Single replacements in a helical minibinder against a GNAT family N-acetyltransferase

The target is a GNAT family N-acetyltransferase from Actinomycetes, and the sequence shown may be one domain of it.

Target sequence: MAIALRPLREDDWQAVHEWARLPEVSRYQTWGPNSVEDTQAYVAAALAATADPSNGYVWVAQRPDGRVVGNIELHLHAAQDACGEVGYLMHPEVWGRGHATAAAARVVEFAFTELGLHRVQATCHPDNRASARVLDKLGMTREGRLRENLRMRDGSWRDSEMFAVLAREWRRPDVLVPLTV

Starting binder sequence: EEQKLRSLIRVYIALIVYYIAKIKGKIKEYRKNGKNSEDSEKYLEEIKELFKKLFETIKEFFKKLFKDLKKLLKE

The two are predicted to dock like this:
């Protein structure tokens, strides 16, 4: 695998903006395309929220040449529930290379083996087939359709598809990308 | 203008919260693992750098805040 995951830093906002400003990246999202101010606000909020690891983690995916090409997040629910939610985005120039799957698999492995979680979940837009394929490759089960659970930028409502994997179902991937915490 | 000011405040407050939390965590690590070790100077240098970033963040916040406030008051 040609990526490694490291913690988000404040000065990563410039690299994040390279994909967050693009309409095709936000096609299935409730946000974007981002202004510079929007991207700076996201990075600041993500850092503040995860400064305490009990709230979660945010990483960037970095290629060997040093380029940051995506981000991946793990949001933690209340500790008693032992549940996390994974989310990711990649720069379009690296789509179709397995980076999203590799990044998500590494974080799910971390969630189960280092954090001792019971469940990891994710949602995606019902029409986002690429995201659904990533979640399927992770071995997640499609649990259902959440009706009108998200409000879009234009004020309309949309559904989400819920996926999850349980600790007892998870199998360590044969290849794990590097992770710094 | 008002929405721009609110966004500025939210970004910088979030960064200040972040750096304070990192400083607290690194001080805890220093007290637990680094205080009487060969790594003591490394921990202290990291803490110093985090304080520097915190103070620069606060300084930049007020600089931009006063610039935006001046624009509003001239209107």
């Amino acid at each position: 695998m040609a990526i490694a995951l490291r913690p988000l830093r404040e000065d990563d906002w410039q690299a994040v903006h390279e994909w967050a400003r693009l309409p095709e990246v936000s096609r299935y999202q409730t946000w974007g395309p981002n202004s510079v101010e929007d991207t700076q606000a996201y990075v600041a909020a993500a850092l503040a929220a995860t400064a305490d690891p009990s709230n979660g983690y945010v990483w960037v995916a970095q290629r060997p040449d040093g380029r940051v090409v995506g981000n991946i997040e793990l949001h933690l629910h209340a500790a008693q529930d032992a549940c996390g939610e994974v989310g990711y985005l990649m720069h379009p120039e690296v789509w179709g290379r397995g980076h999203a799957t590799a990044a998500a698999a590494r974080v799910v492995e971390f969630a189960f083996t280092e954090l001792g979680l019971h469940r990891v979940q994710a949602t995606c837009h019902p029409d986002n087939r690429a995201s659904a394929r990533v979640l399927d490759k992770l071995g997640m089960t499609r649990e259902g359709r959440l009706r009108e659970n998200l409000r879009m930028r234009d004020g309309s409502w949309r559904d989400s598809e819920m996926f999850a994997v349980l600790a007892r179902e998870w199998r360590r991937p044969d290849v794990l990308v590097p992770l710094t915490v | 203008e008002e929405q721009k000011l609110r966004s500025l405040i939210r970004v910088y407050i979030a960064l200040i919260v972040y750096y304070i939390a990192k400083i607290k965590g690194k001080i805890k690590e220093y007290r637990k693992n680094g205080k009487n070790s060969e790594d003591s100077e490394k921990y202290l240098e990291e803490i110093k750098e985090l304080f520097k970033k915190l103070f620069e963040t606060i300084k930049e916040f007020f600089k931009k805040l006063f610039k935006d406030l001046k624009k509003l008051l001239k209107e």

None of the binders described here has been made or tested; the structures and the effects on binding are all computed predictions.

Trial 1 makes the replacement L15A in the first helix of the starting binder. It is predicted to impair binding. Leucine is a sizeable greasy side chain and alanine keeps only a single methyl group of it, so lost greasy surface may be the cause. That remains an inference, because neither the starting binder nor the variant is placed on the target with any confidence, and no contact can be read for either residue. The starting design stays the incumbent.

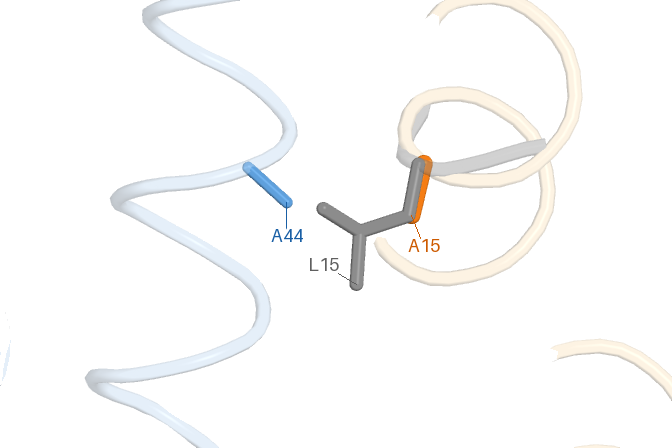
Close-up of L15A, with the old binder laid onto the new pose: the old side chain is gray, the new one orange and the target's A44 blue. In every panel, a dashed line is a polar contact in that particular model; the text counts only contacts that most of the models share.

Trial 2 returns to the same position with L15I, and this replacement too is predicted to impair binding. Isoleucine has the same number of carbons as leucine and is just as greasy, but it branches closer to the backbone. Shape rather than greasiness may therefore matter at this position. Again the model gives no dependable placement before or after the change, so the contacts neither support nor contradict that reading. The incumbent is unchanged.

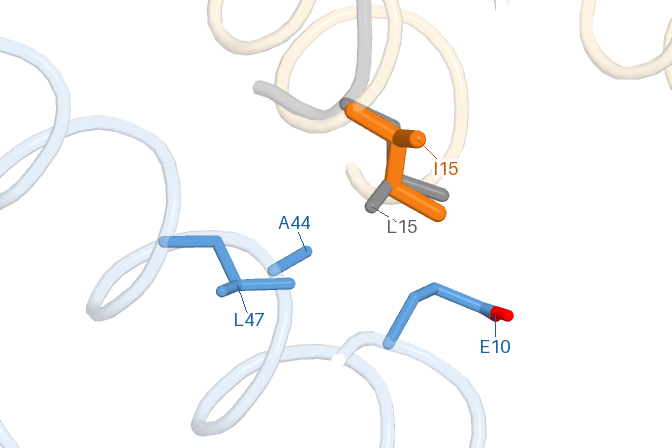
Close-up of L15I with the target's E10, A44 and L47.

Trial 3 moves one turn along the same helix, to Y18G. The replacement is predicted to impair binding. Glycine has no side chain, so the whole aromatic ring of the tyrosine is gone, along with whatever surface it could offer the target. What Y18 was touching cannot be said, since neither binder has a trustworthy position on the target at this stage. The starting design is kept once more.

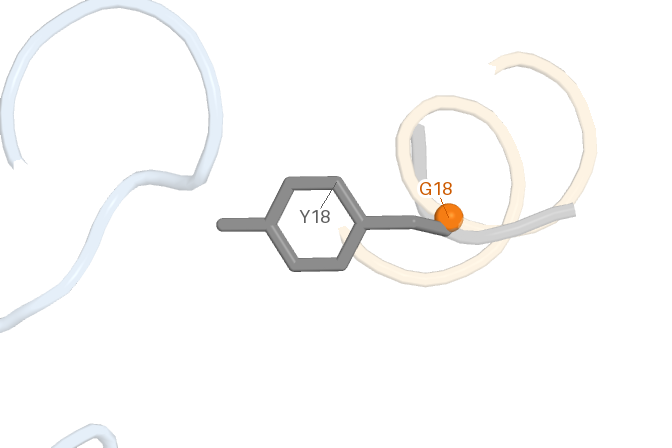
Close-up of Y18G, with the old binder laid onto the new pose; no target residue is close enough to be drawn.

Trial 4 is V11I, also in helix 1, and it is predicted to improve binding. Before the change, V11 has no contact that can be relied on. Afterwards, the model shows I11 resting against Q40 and A41 of the target. Isoleucine is one carbon larger than valine and equally nonpolar, and that extra greasy surface probably helps it cover the alanine and the carbon chain of the glutamine. The variant with I11 becomes the incumbent.

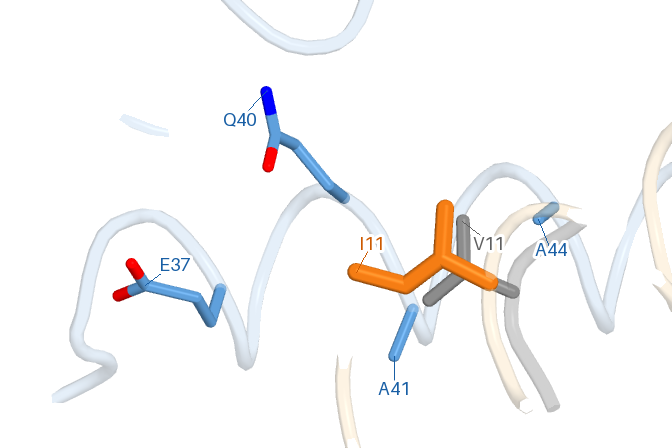
Close-up of V11I with the target's E37, Q40, A41 and A44.

Trial 5 tests Y18V on the new incumbent. This replacement is predicted to impair binding severely. In the incumbent, Y18 now has a visible role: its side chain lies against the target's L47, A48 and A51. With valine in its place, the model no longer finds a dependable arrangement of the two proteins. Valine is greasy but much smaller than tyrosine and has no ring, so it probably cannot cover the same stretch of target, a reading that also suits the glycine variant tried earlier. Y18 stays.

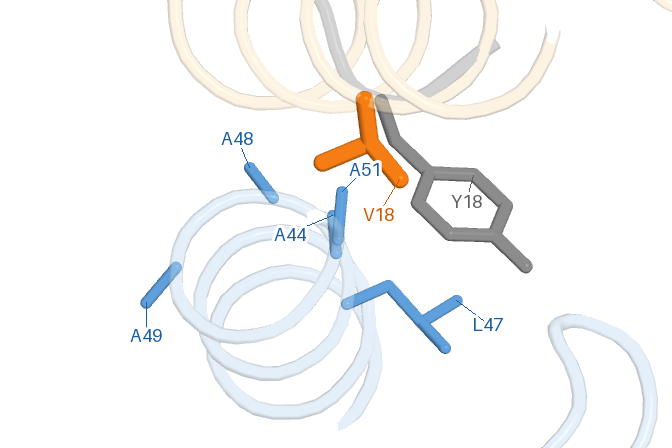
Close-up of Y18V, with the variant laid onto the earlier design's pose, and the target's A44, L47, A48, A49 and A51.

Trial 6 is G25Y, further along helix 1. It is predicted to improve binding. The glycine has no side chain and makes no lasting contact with the target. The tyrosine that replaces it reaches D52 and P53, extending the modelled interface to the target's loop residue D52 and the proline beside it. A likely reason is that an aromatic ring offers a broad surface to a proline, where glycine offers nothing. Y25 is carried forward in the new incumbent.

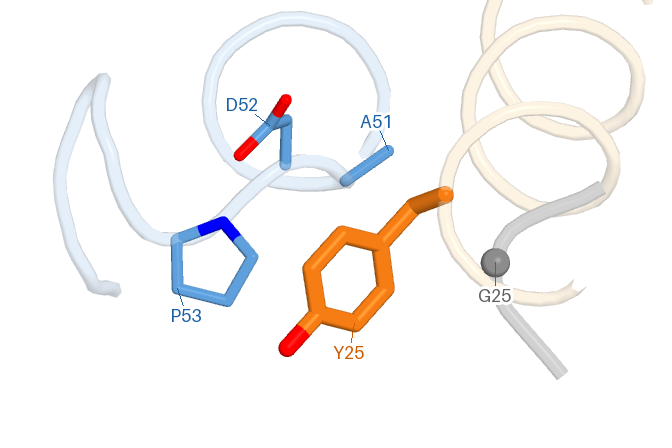
Close-up of G25Y with the target's A51, D52 and P53.

Trial 7 puts the same amino acid at a different place, with A21Y. Here the replacement is predicted to impair binding severely. A21 only grazes the target's A51, and once it becomes tyrosine the confident placement of the binder disappears. The small alanine may be sitting where the helix runs close to the target, leaving too little room for a large ring. The incumbent keeps A21.

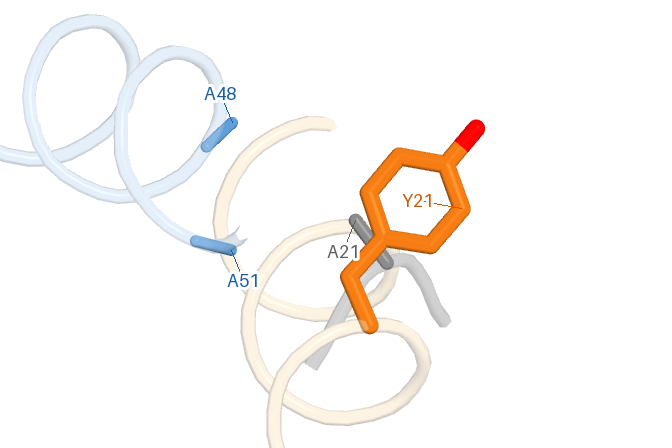
Close-up of A21Y with the target's A48 and A51.

Trial 8 is I11N, which revisits the position changed from valine. It is predicted to impair binding severely. In the incumbent, I11 lies against the target's E37, Q40 and A41; with N11, no reliable placement remains. Asparagine is smaller than isoleucine and polar, so it probably gives up the greasy cover that isoleucine provides over A41 and the carbon portions of its neighbors. I11 is retained.

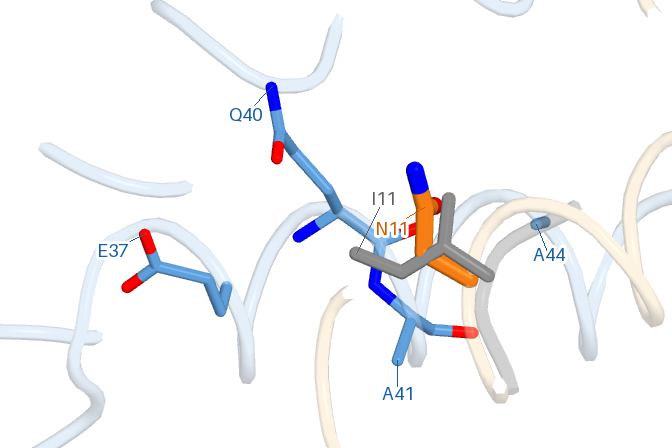
Close-up of I11N with the target's E37, Q40, A41 and A44.

Trial 9 takes position 21 in the other direction, with A21G. The replacement is predicted to improve binding. Its contacts hardly account for this, because alanine and glycine both make only slight contact with the target's A51. One possibility is that removing the methyl group eases a crowded spot, which would also fit the poor result with tyrosine. The gain is notable because glycine usually makes a helix less stable. G21 enters the incumbent.

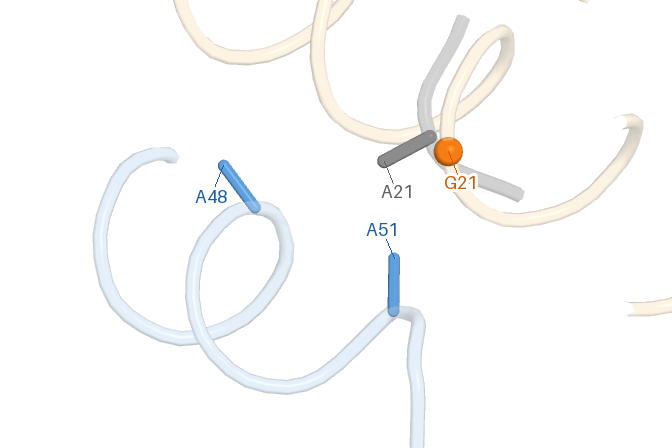
Close-up of A21G with the target's A48 and A51.

Trial 10 leaves the first helix for the second, with K42E. The predicted binding is about the same as before. This replacement reverses a charge, from positive to negative, yet neither K42 nor E42 holds any steady contact with the target. A position that does not touch the target would be expected to have little influence, and that is the simplest reading here. The incumbent continues with K42.

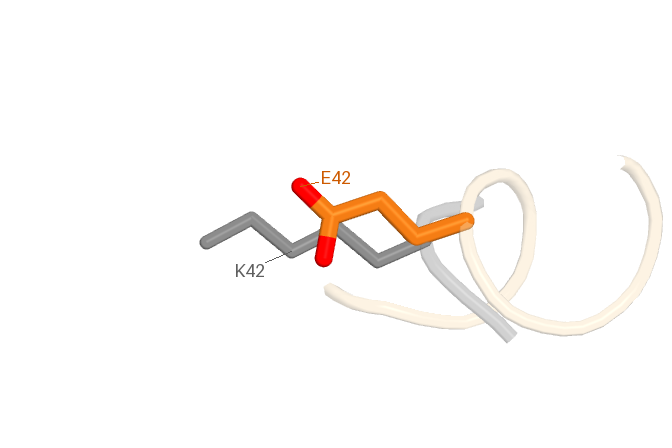
Close-up of K42E; no target residue is close enough to be drawn.

Trial 11 is L15M, and it is predicted to impair binding. The incumbent's contacts at this position can now be seen: L15 sits against the target's E10 and A44. M15 keeps both and adds L47, so a count of neighbors would suggest the opposite result. The contacts do not explain the loss. Methionine is a more flexible side chain than leucine, and holding it in one arrangement may cost more than the added neighbor returns. L15 is kept.

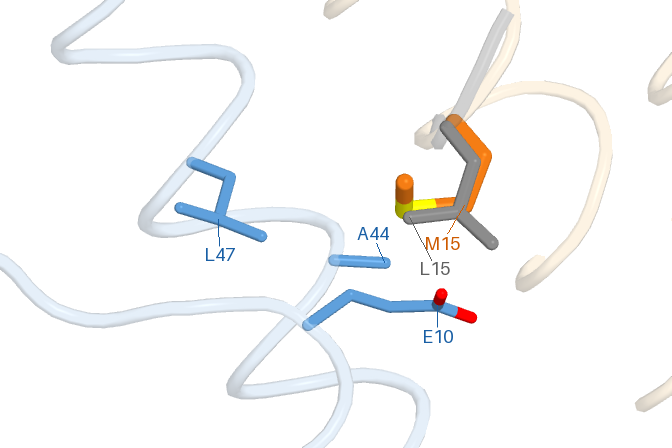
Close-up of L15M with the target's E10, A44 and L47.

Trial 12 is I11L, a replacement that is predicted to impair binding severely. I11 touches the target's Q40 and A41, whereas L11 touches only Q40. Elsewhere, the hydrogen bond between the binder's Y19 and the target's E10 is lost as well. Leucine and isoleucine are equal in size and greasiness, so the different branching is the likely source of the poorer fit. The incumbent still carries I11.

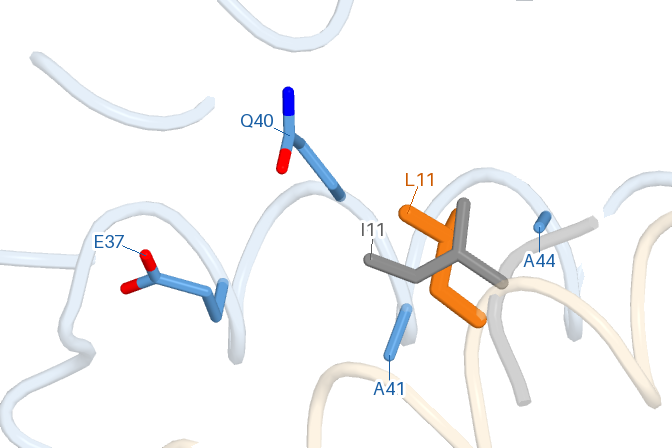
Close-up of I11L with the target's E37, Q40, A41 and A44.

Trial 13 changes the residue that made that hydrogen bond, with Y19R. It is predicted to improve binding. Y19 held E10 of the target through a hydrogen bond; R19 holds the same glutamate through a salt bridge. The model also shows two gains away from the replacement, a salt bridge from the binder's R10 to the target's D38 and contact between I11 and E37. A positive side chain facing a negative one is a plausible reason for the improvement, although the share due to the other gains cannot be separated. R19 joins the incumbent.

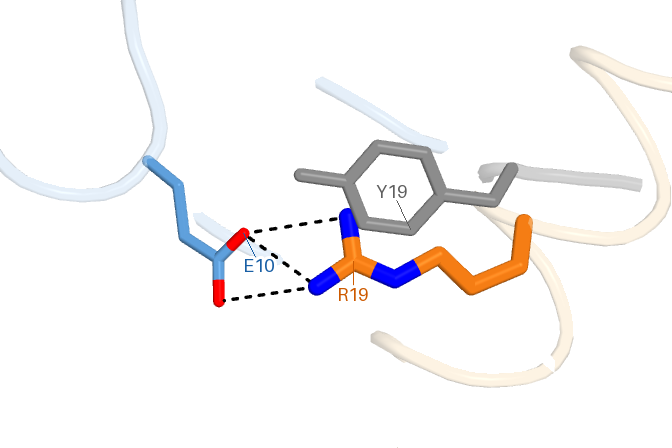
Close-up of Y19R with the target's E10.

Trial 14 is K22P, in the middle of helix 1. The replacement is predicted to impair binding severely. K22 lies along the target's A51, and with P22 the binder loses its dependable placement altogether. Proline tends to break or bend a helix when it falls inside one, so the damage probably extends well beyond the loss of one lysine side chain. The incumbent is not altered.

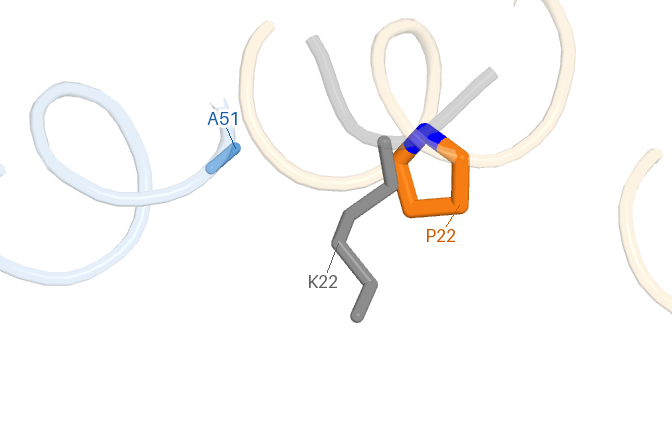
Close-up of K22P with the target's A51.

Trial 15 is I11W, the largest side chain tried at position 11. It is predicted to impair binding severely. I11 rests on the target's E37, Q40 and A41. W11 stays on Q40 but shifts to the target's W13 and A44, leaving E37 and A41. Around it, the binder's R10 loses both its salt bridge with D38 and its contact with A41, and L15 loses its contact with A44. The indole ring is probably too bulky for this site and displaces neighbors that were already well placed. I11 remains.

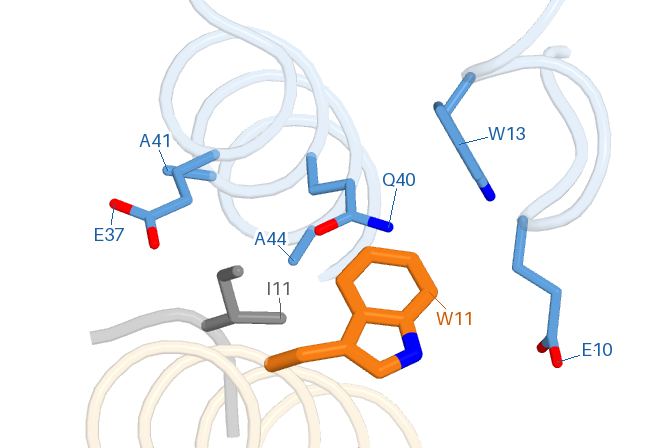
Close-up of I11W with the target's E10, W13, E37, Q40, A41 and A44.

Trial 16 returns to position 22 with K22R, and the replacement is predicted to improve binding. Lysine and arginine are both long and positively charged, and both lie against the target's A51. The arginine side chain adds a hydrogen bond to the backbone of A51, which the lysine does not make. That extra bond is the likeliest source of the gain. The incumbent now has R22.

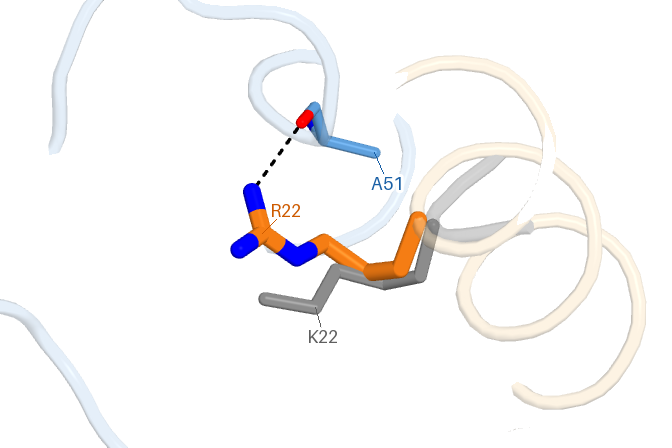
Close-up of K22R with the target's A51.

Trial 17 repeats L15I, this time on a binder that has a defined position on the target. It is again predicted to impair binding. L15 sits firmly against the target's E10 and A44, while I15 only brushes them. The binder's Y18 gains a contact with E10, which evidently does not make up the difference in the prediction. As before, the branching of isoleucine seems to suit this position less well than that of leucine. L15 is kept.

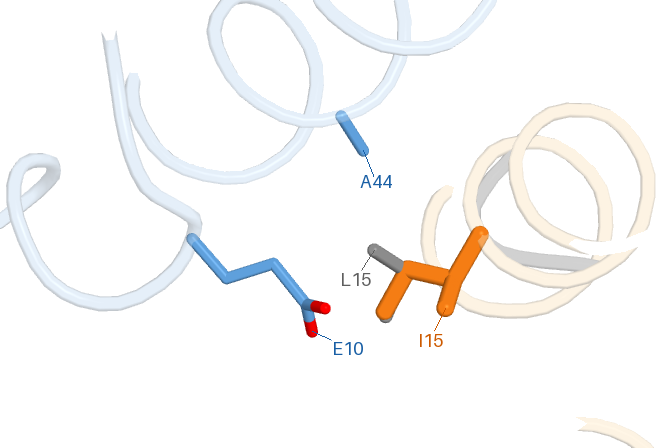
Close-up of L15I with the target's E10 and A44.

Trial 18 is R10P, near the start of the helix 1 contact region. It is predicted to impair binding severely. R10 forms a salt bridge with the target's D38 and lies against A41; P10 has no steady contact with the target. Proline carries no charge to offer the aspartate and may also disturb the helix, and these two effects cannot be told apart here. The incumbent keeps R10.

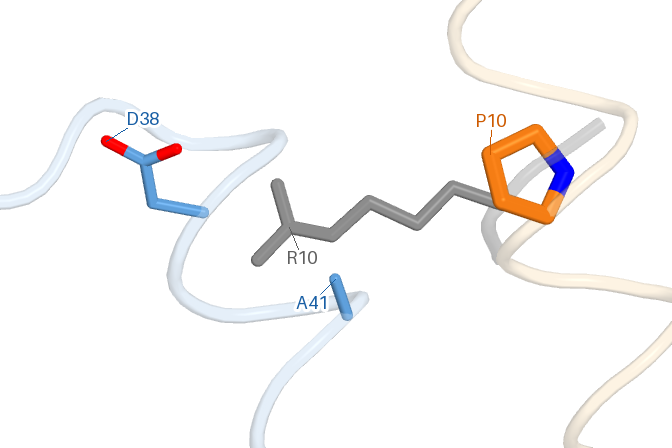
Close-up of R10P with the target's D38 and A41.

The best design overall is therefore the incumbent from the K22R trial. It differs from the starting binder by V11I, Y19R, A21G, K22R and G25Y, and it is predicted to bind far better than the start, with a confidently modelled interface.

Final binder sequence: EEQKLRSLIRIYIALIVYRIGRIKYKIKEYRKNGKNSEDSEKYLEEIKELFKKLFETIKEFFKKLFKDLKKLLKE

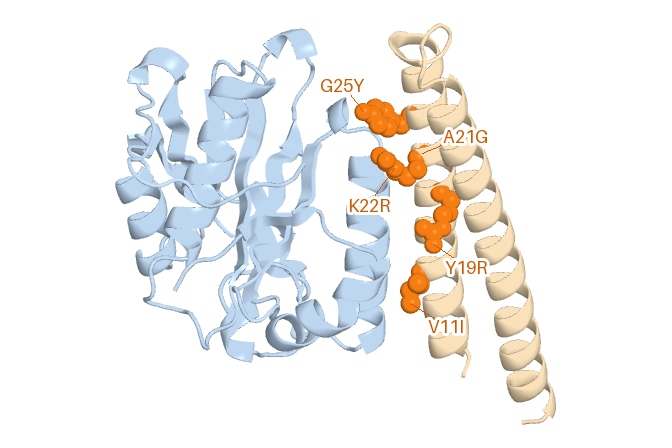
The whole final complex, with the target in pale blue, the binder in pale orange and the side chains that differ from the start as orange spheres.

The predictions favor a binder that lays one helix along a small-featured, largely alanine surface of the target, with acidic residues around it. The greasy positions are selective about shape. Position 11 favors isoleucine, which rests on E37, Q40 and A41; valine, leucine, asparagine and tryptophan are all predicted to be worse. Position 15 favors leucine against E10 and A44, ahead of alanine, isoleucine and methionine. Position 18 favors tyrosine over L47, A48 and A51, since glycine and valine both fall short. Tyrosine at position 25 is favored over glycine, the only alternative tried, for its reach to D52 and P53.

The acidic residues call for positive side chains. R19 pairs with E10 and R10 with D38, while R22 uses its length to reach the backbone of A51. K28 forms a salt bridge with D52 in the final model, but it was never varied, so its importance is untested. The same is true of S7, A14 and V17, which touch E37, A44 and A48.

What to avoid follows from the same trials. Position 21 favors the smallest residue, and a large ring there is predicted to be very harmful. Proline at positions 10 and 22 is equally discouraged. More contacts do not guarantee a better prediction, as methionine at position 15 shows, and a change away from the interface, such as the one at position 42, may matter little.